# Substitutions in a helical minibinder against an iron-molybdenum cofactor biosynthesis domain

A histidine at the end of the last helix marked the binding site on the target, a dinitrogenase iron-molybdenum cofactor biosynthesis domain-containing protein from Methanobacteriales. Around it lay acidic helix residues, a short strand and leucine-bearing loops.

Target sequence: MKIAVASTDGKVIDLHFGDANRFLIFELEDGEGKFQEMREKTSIPLNNHQERWVASIDLINDCKAVLCNKIGDEPTIELRKLGIKPIQLDCDVKDAIEECSKHLLN

Starting sequence of the 84-residue minibinder: SIVTALKRQAYRYKARARRTGDEILDILVMQQFVLIRKLRKAIESGRATREQIQQLIRDIAAKIREILQEIRENRARRRAAGLQ

In silico complex, binder last:
């Protein structure tokens, strides 16, 4: 399964879901998490709050979860409708991926 | 140890989330596992202050309160659905 992570540098989960211009994609398999790719918004700067989080959802709509530092109520509801778990975390990316690989798949 | 005991408790909440299909609880339990990991790392580092350890314990306690509140709300939702 794929997991998206909102992180500036891949070290800490530090980005708000709607404000993230890029997401790190990890493949979780056999209790391990492997970095797959970075996905980045390519559009003109978005000034509308809804446009920002809609673009984020479009970028990661194939993932089963998204790890971010903060997320608003509206995108949370929409992600849940799409079967994407929004997980708000304040920790190192490595720690979050290890816990997700152990517990999210079980 | 306190970490082992907290993990054991978290596994019981995880089992409940799977049994009931409570997706909100599943997210809260994932957050709890991350907090327990942070506590373990702080203790094992030998460099965390007493206040830093106590704050992590308070954060874990607060997450447990959120978990228990979600369990109560989920029960109420399931009873309401089953009574109709």
């Amino acid at each position: 399964m794929k997991i998206a992570v909102a992180s500036t540098d891949g070290k800490v989960i530090d980005l708000h879901f709607g404000d993230a211009n890029r997401f790190l994609i990890f493949e979780l398999e056999d209790g391990e998490g492997k970095f797959q790719e970075m996905r980045e918004k390519t559009s003109i700067p978005l000034n509308n709050h809804q446009e920002r989080w809609v673009a984020s959802i479009d970028l990661i709509n194939d993932c089963k979860a998204v790890l971010c530092n903060k997320i608003g109520d509206e995108p949370t509801i929409e992600l849940r409708k799409l079967g994407i778990k929004p997980i708000q975390l304040d920790c190192d990316v490595k720690d979050a991926i290890e816990e997700c690989s152990k517990h999210l798949l079980n | 140890s306190i970490v082992t005991a907290l993990k054991r408790q978290a596994y019981r909440y995880k089992a409940r989330a799977r049994r009931t299909g409570d997706e909100i609880l599943d997210i809260l339990v994932m957050q709890q596992f991350v907090l327990i990991r942070k506590l373990r790392k702080a203790i094992e580092s030998g460099r965390a202050t007493r206040e830093q350890i106590q704050q992590l314990i308070r954060d874990i306690a607060a997450k447990i309160r959120e978990i228990l509140q979600e369990i109560r709300e989920n029960r109420a939702r399931r009873r309401a659905a089953g009574l109709q």

All structures and binding effects described here were predicted by computation, and none was measured experimentally.

In the starting model, that histidine, target H103, was contacted by binder Y11 and K14 from helix 1 and by M30 and F33 from helix 2. Helix 2 supplied most of the remaining interface. Each variant was compared with the parent sequence, meaning the best design at that point, and its substitutions were carried forward only where stated.

## Y11→L/Q31→D

Binder Y11 in helix 1 rested against target H103, while Q31 in helix 2 hydrogen-bonded to the backbone of target Q88. With leucine and aspartate in their places, predicted affinity was far lower. No reliable bound arrangement emerged. Lost aromatic packing or a side chain too short to reach the strand could have been responsible, but the two were not separated.

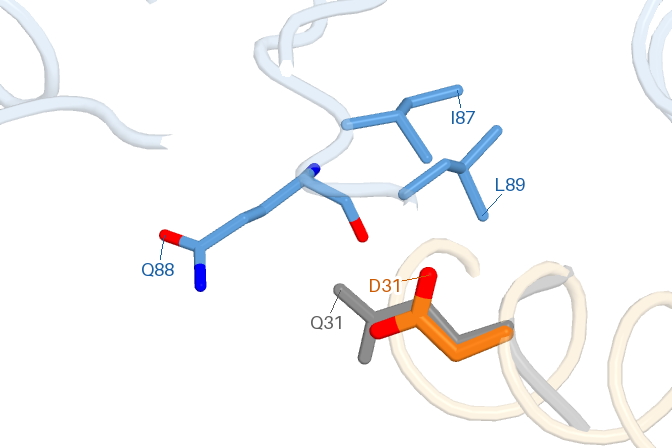
Binder Q31→D laid onto the parent pose near target I87, Q88 and L89, with the old side chain gray, the new one orange and target residues blue. These views use one predicted model apiece and draw its polar contacts as dashes; some don't hold up in repeat predictions, and the text doesn't count them.

## R18→M

Methionine replaced binder R18, a helix 1 residue that hydrogen-bonded to the backbone of target N106. Predicted affinity was essentially unchanged. The methionine made no lasting target contact, which suggested that the hydrogen bond had contributed little.

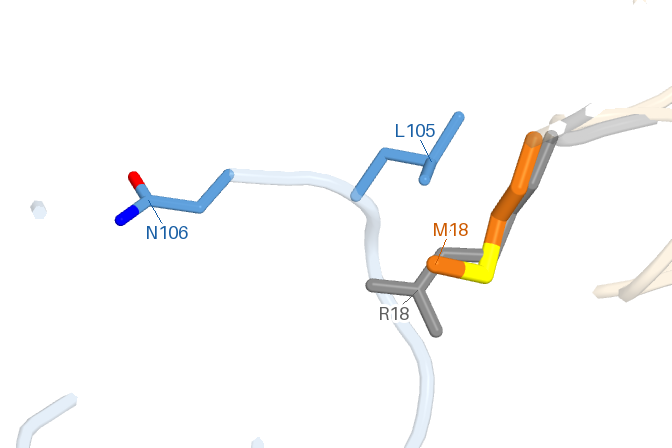
Binder R18→M beside target L105 and N106.

## I27→T

Binder I27, in helix 2, lay against K85 and I87 of the target strand and was changed to threonine. The variant underperformed in silico and could not be placed on the target with confidence. Threonine retains the branched shape of isoleucine, but its hydroxyl probably suited this largely nonpolar contact poorly.

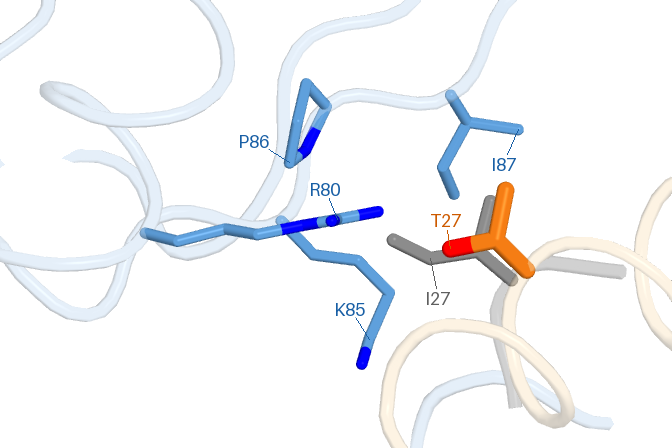
Binder I27→T with target R80, K85, P86 and I87.

## M30→Y

Tyrosine was substituted for binder M30, which reached from helix 2 to target I87, E99, C100, H103 and L104. The result was a much poorer predicted binder, without a dependable model of the complex. A rigid ring was probably too bulky for a recess that had accommodated flexible methionine.

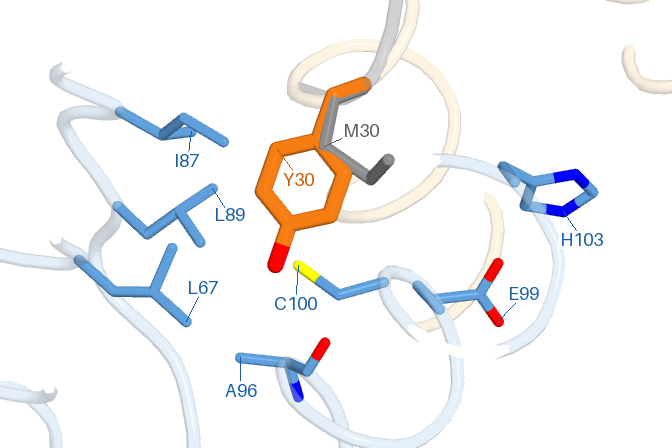
Binder M30→Y laid onto the parent pose among target residues including I87, E99, C100 and H103.

## T4→R

Binder T4, early in helix 1, had no persistent contact with the target and was replaced by arginine. The variant performed about as well as the parent sequence in silico. Arginine found no partner either, consistent with a position outside the interface.

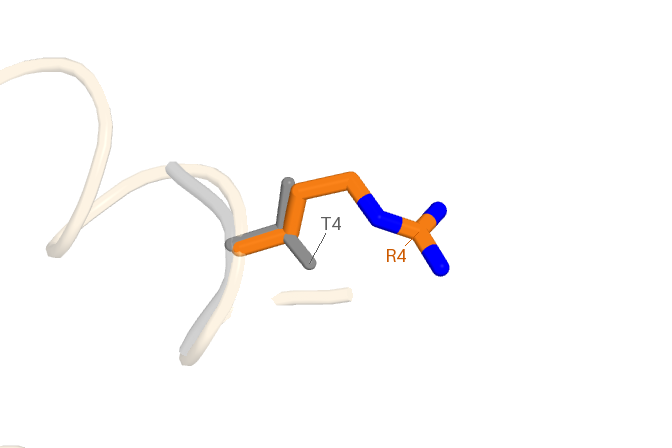
Binder T4→R, with no target residue near enough to be drawn.

## R18→H/R37→N

This variant altered binder R18, bonded to the backbone of target N106, together with R37 in helix 2. R37 formed salt bridges with target D95, E98 and E99 but also sat near the positive charge of target K102. Predicted affinity stayed about level.

H18 had no stable contact, N37 touched and hydrogen-bonded to target E99, and binder K41 gained a salt bridge with target E98. The R37 salt bridges thus seemed replaceable, perhaps because the new contacts and the relief of repulsion offset their loss.

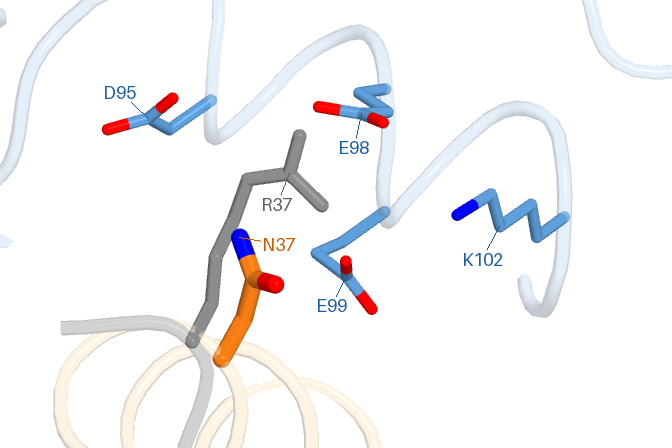
Binder R37→N facing target D95, E98, E99 and K102.

## I24→L/I27→F

In binder helix 2, I24 leaned on target R80, and I27 on target K85 and I87. Changing them to leucine and phenylalanine decreased predicted affinity sharply and left the binding geometry unresolved. Phenylalanine may have crowded the strand, although an effect of L24 could not be excluded.

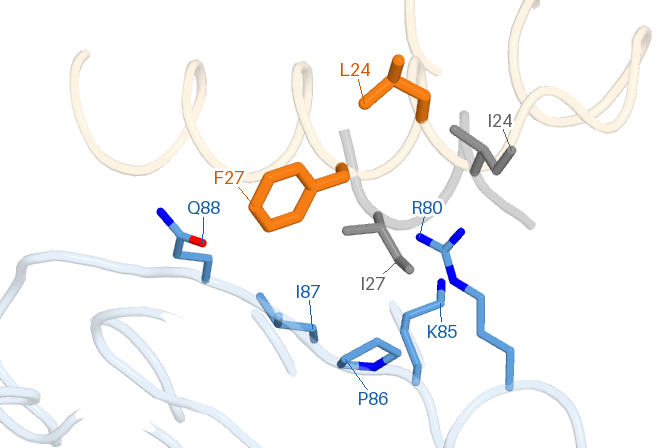
Binder I24→L/I27→F near target R80, K85, P86, I87 and Q88.

## V34→E

Glutamate took the place of binder V34, which sat in helix 2 against target L89, C91 and E99. The substitution was expected to hurt binding severely, and no convincing complex was obtained. It probably forced a charge into a partly nonpolar patch beside an acidic target residue.

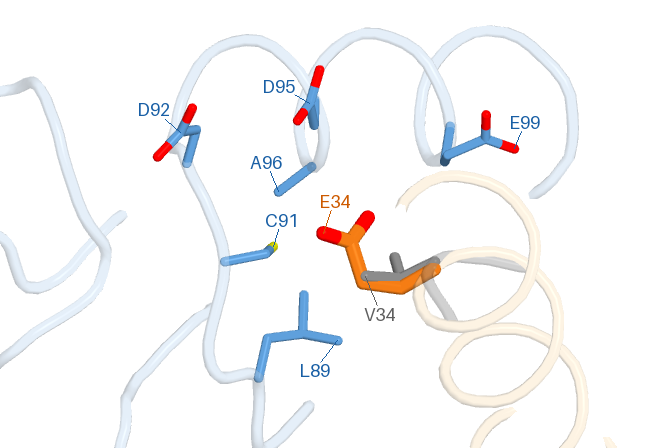
Binder V34→E laid onto the parent pose near target L89, C91, D95 and E99.

## L6→F/I27→V

Binder L6 in helix 1, which had no regular target contact, became phenylalanine, while I27, against target K85 and I87, became valine. Predicted affinity increased, and both substitutions entered the parent sequence.

F6 stayed off the interface, V27 retained only the contact with target I87, and binder R18 lost its hydrogen bond to target N106. A compact nonpolar residue may have fitted the strand best, in keeping with the threonine and phenylalanine variants at position 27, but neither substitution was tested alone.

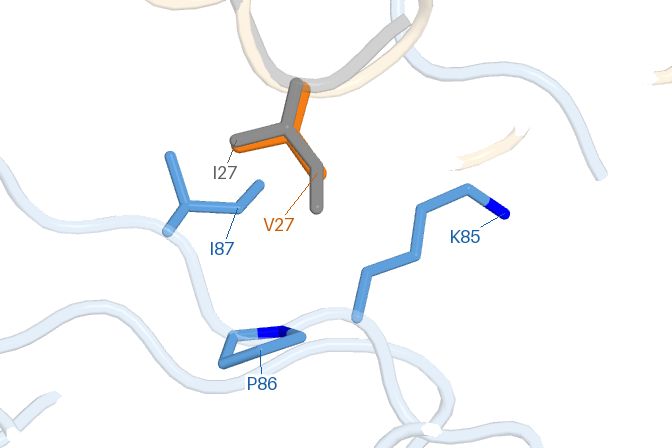
Binder I27→V against target K85, P86 and I87.

## M30→Q

Binder M30, lodged between target I87 and the helix bearing H103, was changed to glutamine. This variant underperformed badly in silico and yielded no trustworthy pose. Because glutamine resembles methionine in size, the likely cause was a polar amide in a recess that favored nonpolar groups.

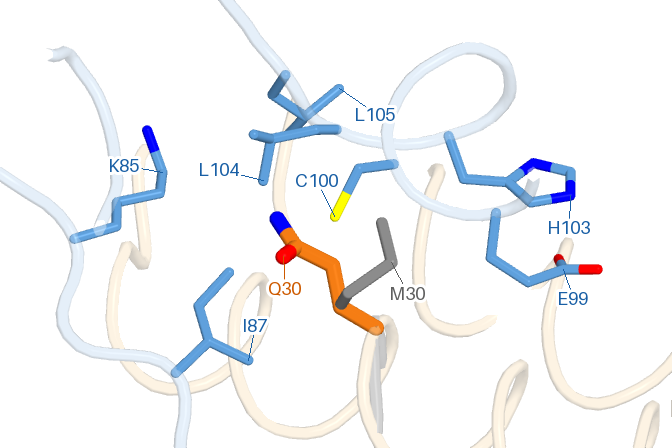
Binder M30→Q laid onto the parent pose near target I87, E99, C100, H103 and L104.

## D26→E

In the parent sequence, binder D26 of helix 2 touched target K85 and L105 and formed a salt bridge with K85. Lengthening it to glutamate gave a better predicted binder, which was carried forward.

E26 kept those contacts and added a hydrogen bond to the backbone of target L105. Elsewhere, binder K14 gained a hydrogen bond to target H103, and binder E23 lost its salt bridge with K85. The extra methylene apparently let one carboxylate reach both the lysine and the loop.

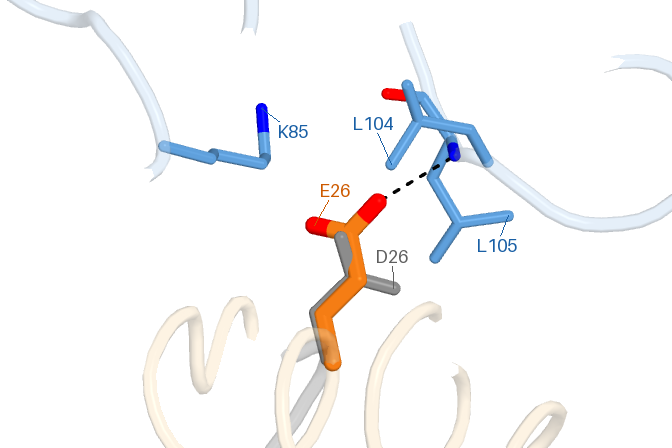
Binder D26→E with target K85, L104 and L105.

## F33→S

Serine replaced binder F33, whose ring projected from helix 2 onto target H103. Predicted affinity decreased steeply. S33 hydrogen-bonded to the histidine, but binder Y11 no longer packed there, and the hydrogen bonds from binder K14 to H103 and from E26 to target L105 disappeared. The ring probably organized neighboring contacts in a way that a small polar group could not.

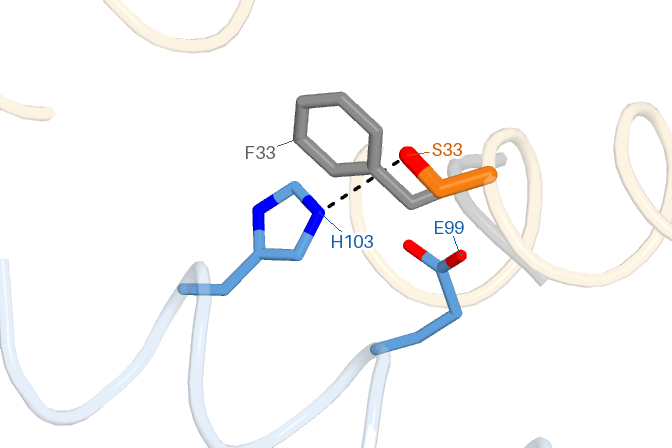
Binder F33→S beside target E99 and H103.

## V34→Y/K38→Y

Tyrosines were placed in binder helix 2 at V34, which contacted target L89, C91 and E99, and at K38, which hydrogen-bonded to the backbone of target D90. Together they were expected to hurt binding greatly, and the binder's placement became uncertain. Crowding at position 34 and loss of the backbone bond were both plausible causes.

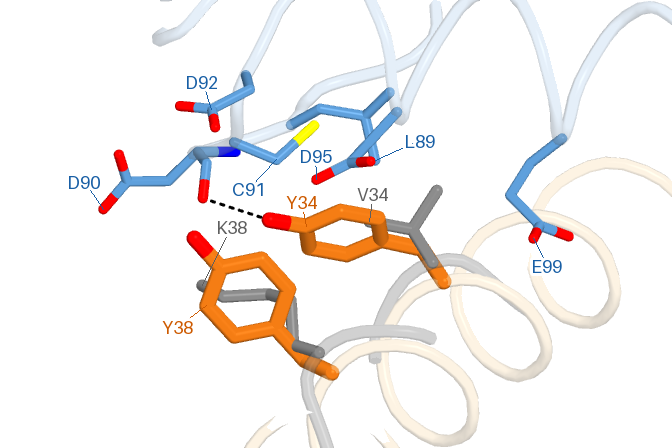
Binder V34→Y/K38→Y near target L89, D90, C91 and E99.

## R18→I

Binder R18, by now only grazing target L105, was changed to isoleucine. The variant outperformed the parent sequence in silico and replaced it. I18 settled against L105, suggesting a useful hydrophobic contact. Methionine and histidine had made no such contact, perhaps because of their shapes or because they were tested in an earlier parent sequence.

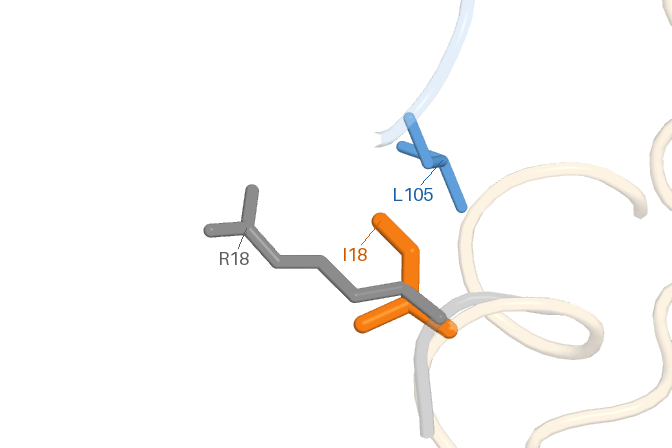
Binder R18→I next to target L105.

## E26→D

Binder E26, which linked target K85 to the backbone of L105, was returned to aspartate. Predicted affinity was much lower. D26 kept the packing and salt bridge but lost the backbone hydrogen bond, and binder K14 traded its packing and hydrogen bond with target H103 for a bond to that residue's backbone. Binder E23 exchanged packing on target K85 for a salt bridge, and V27 gained contact with the same lysine. These gains apparently could not make up for the shorter reach.

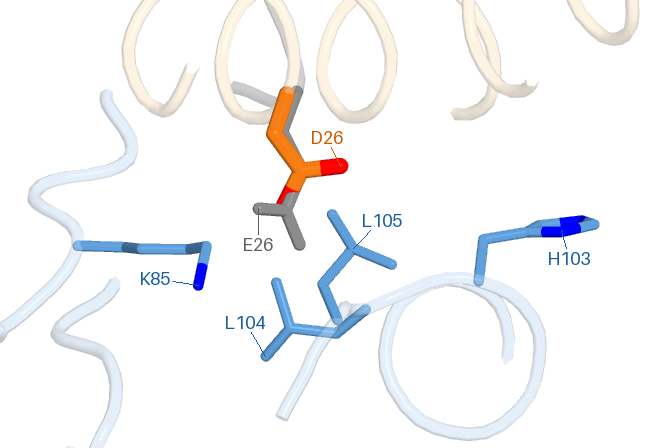
Binder E26→D with target K85, H103, L104 and L105.

## E23→P

Proline was introduced at binder E23, which lay against target K85 near the start of helix 2. The variant was a poorer predicted binder. P23 made no sustained target contact, so lost packing was a likely cause, although proline may also have altered the start of the helix.

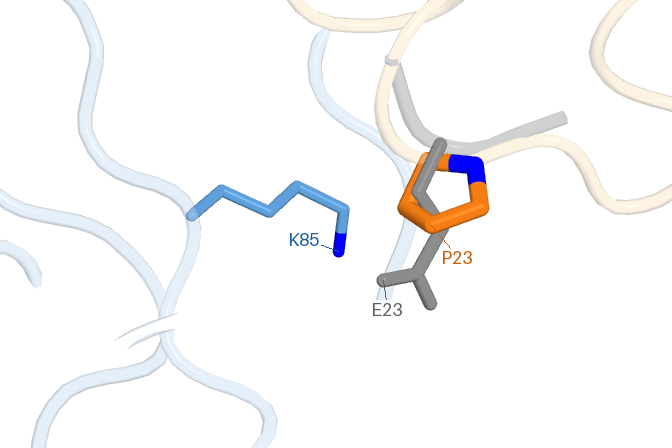
Binder E23→P near target K85.

## K38→D

Aspartate replaced binder K38, the hydrogen-bond donor to the backbone of target D90. A large decrease in predicted affinity followed. D38 lacked that bond and sat close to target D95, so the charge reversal probably turned an attraction into a repulsion.

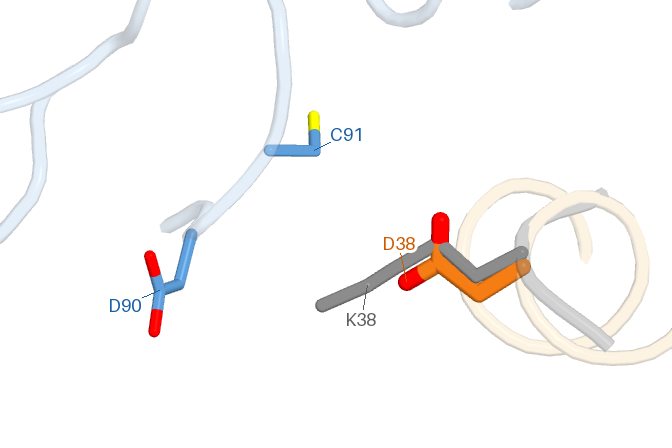
Binder K38→D beside target D90 and C91.

## M30→V/R37→L

Binder M30, in the recess lined by target I87, E99, C100, H103 and L104, became valine. Binder R37, which touched target D95 and E99 and formed salt bridges with E98 and E99 near K102, became leucine. The pair was expected to help binding and was retained.

V30 contacted only H103 and L104, while L37 lay against D95 and E99 without the salt bridges or the repulsion from K102. Nonpolar packing without that repulsion may have been favorable, but the contacts did not clearly explain the gain, and neither substitution could be credited alone.

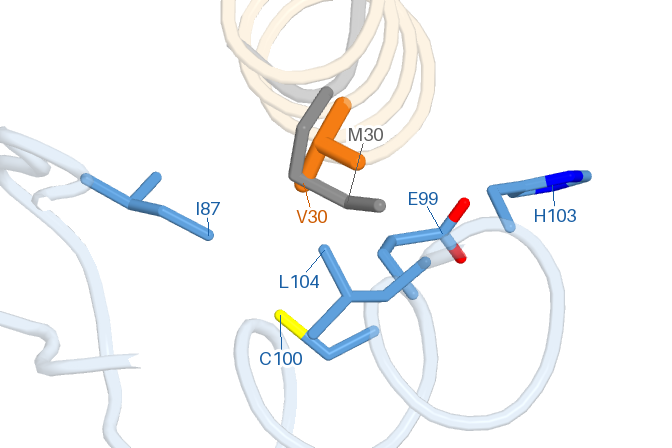
Binder M30→V with target I87, E99, C100, H103 and L104.

## The final design and the preferences of the site

The best design overall carried L6→F/R18→I/D26→E/I27→V/M30→V/R37→L. Its predicted affinity was far higher than that of the starting design, and its interface was modelled with confidence.

Final sequence: SIVTAFKRQAYRYKARAIRTGDEILEVLVVQQFVLILKLRKAIESGRATREQIQQLIRDIAAKIREILQEIRENRARRRAAGLQ

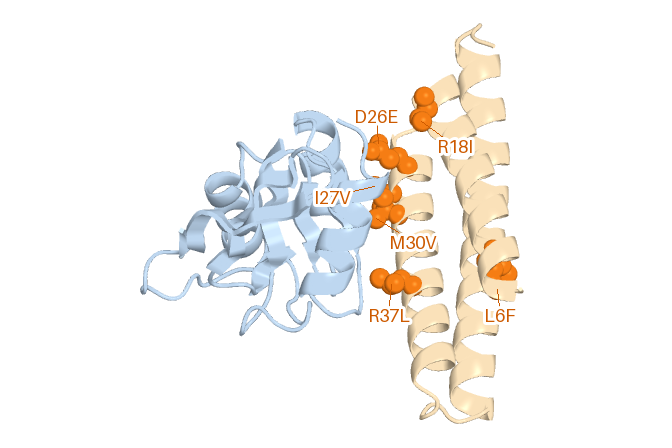
The final complex, with the target pale blue, the binder pale orange and side chains that differ from the start as orange spheres.

The predictions favored a nonpolar face on binder helix 2, with compact side chains at positions 27, 30 and 34 against target I87, L104 and L89, respectively. Methionine was also accommodated at position 30. Target H103 was best served by an aromatic ring at binder position 33, accompanied by Y11 and K14, and target L105 by a branched hydrophobic residue at position 18.

Around this core, the models favored glutamate at binder position 26, long enough to reach both target K85 and the L105 backbone, and lysine at position 38 beside target D90. Binder I24, Q31 and K41 kept their contacts with target R80, Q88 and D95, though none was varied alone. Position 37 did not require a positive charge, despite facing acidic residues.

The predictions disfavored polar residues at binder positions 27 and 30, acids at 34 and 38, proline at 23, and the shortening of E26 to aspartate or F33 to serine. Every variant with an aromatic ring at position 27, 30 or 34 was also a much poorer predicted binder, although only at position 30 was that change tested by itself.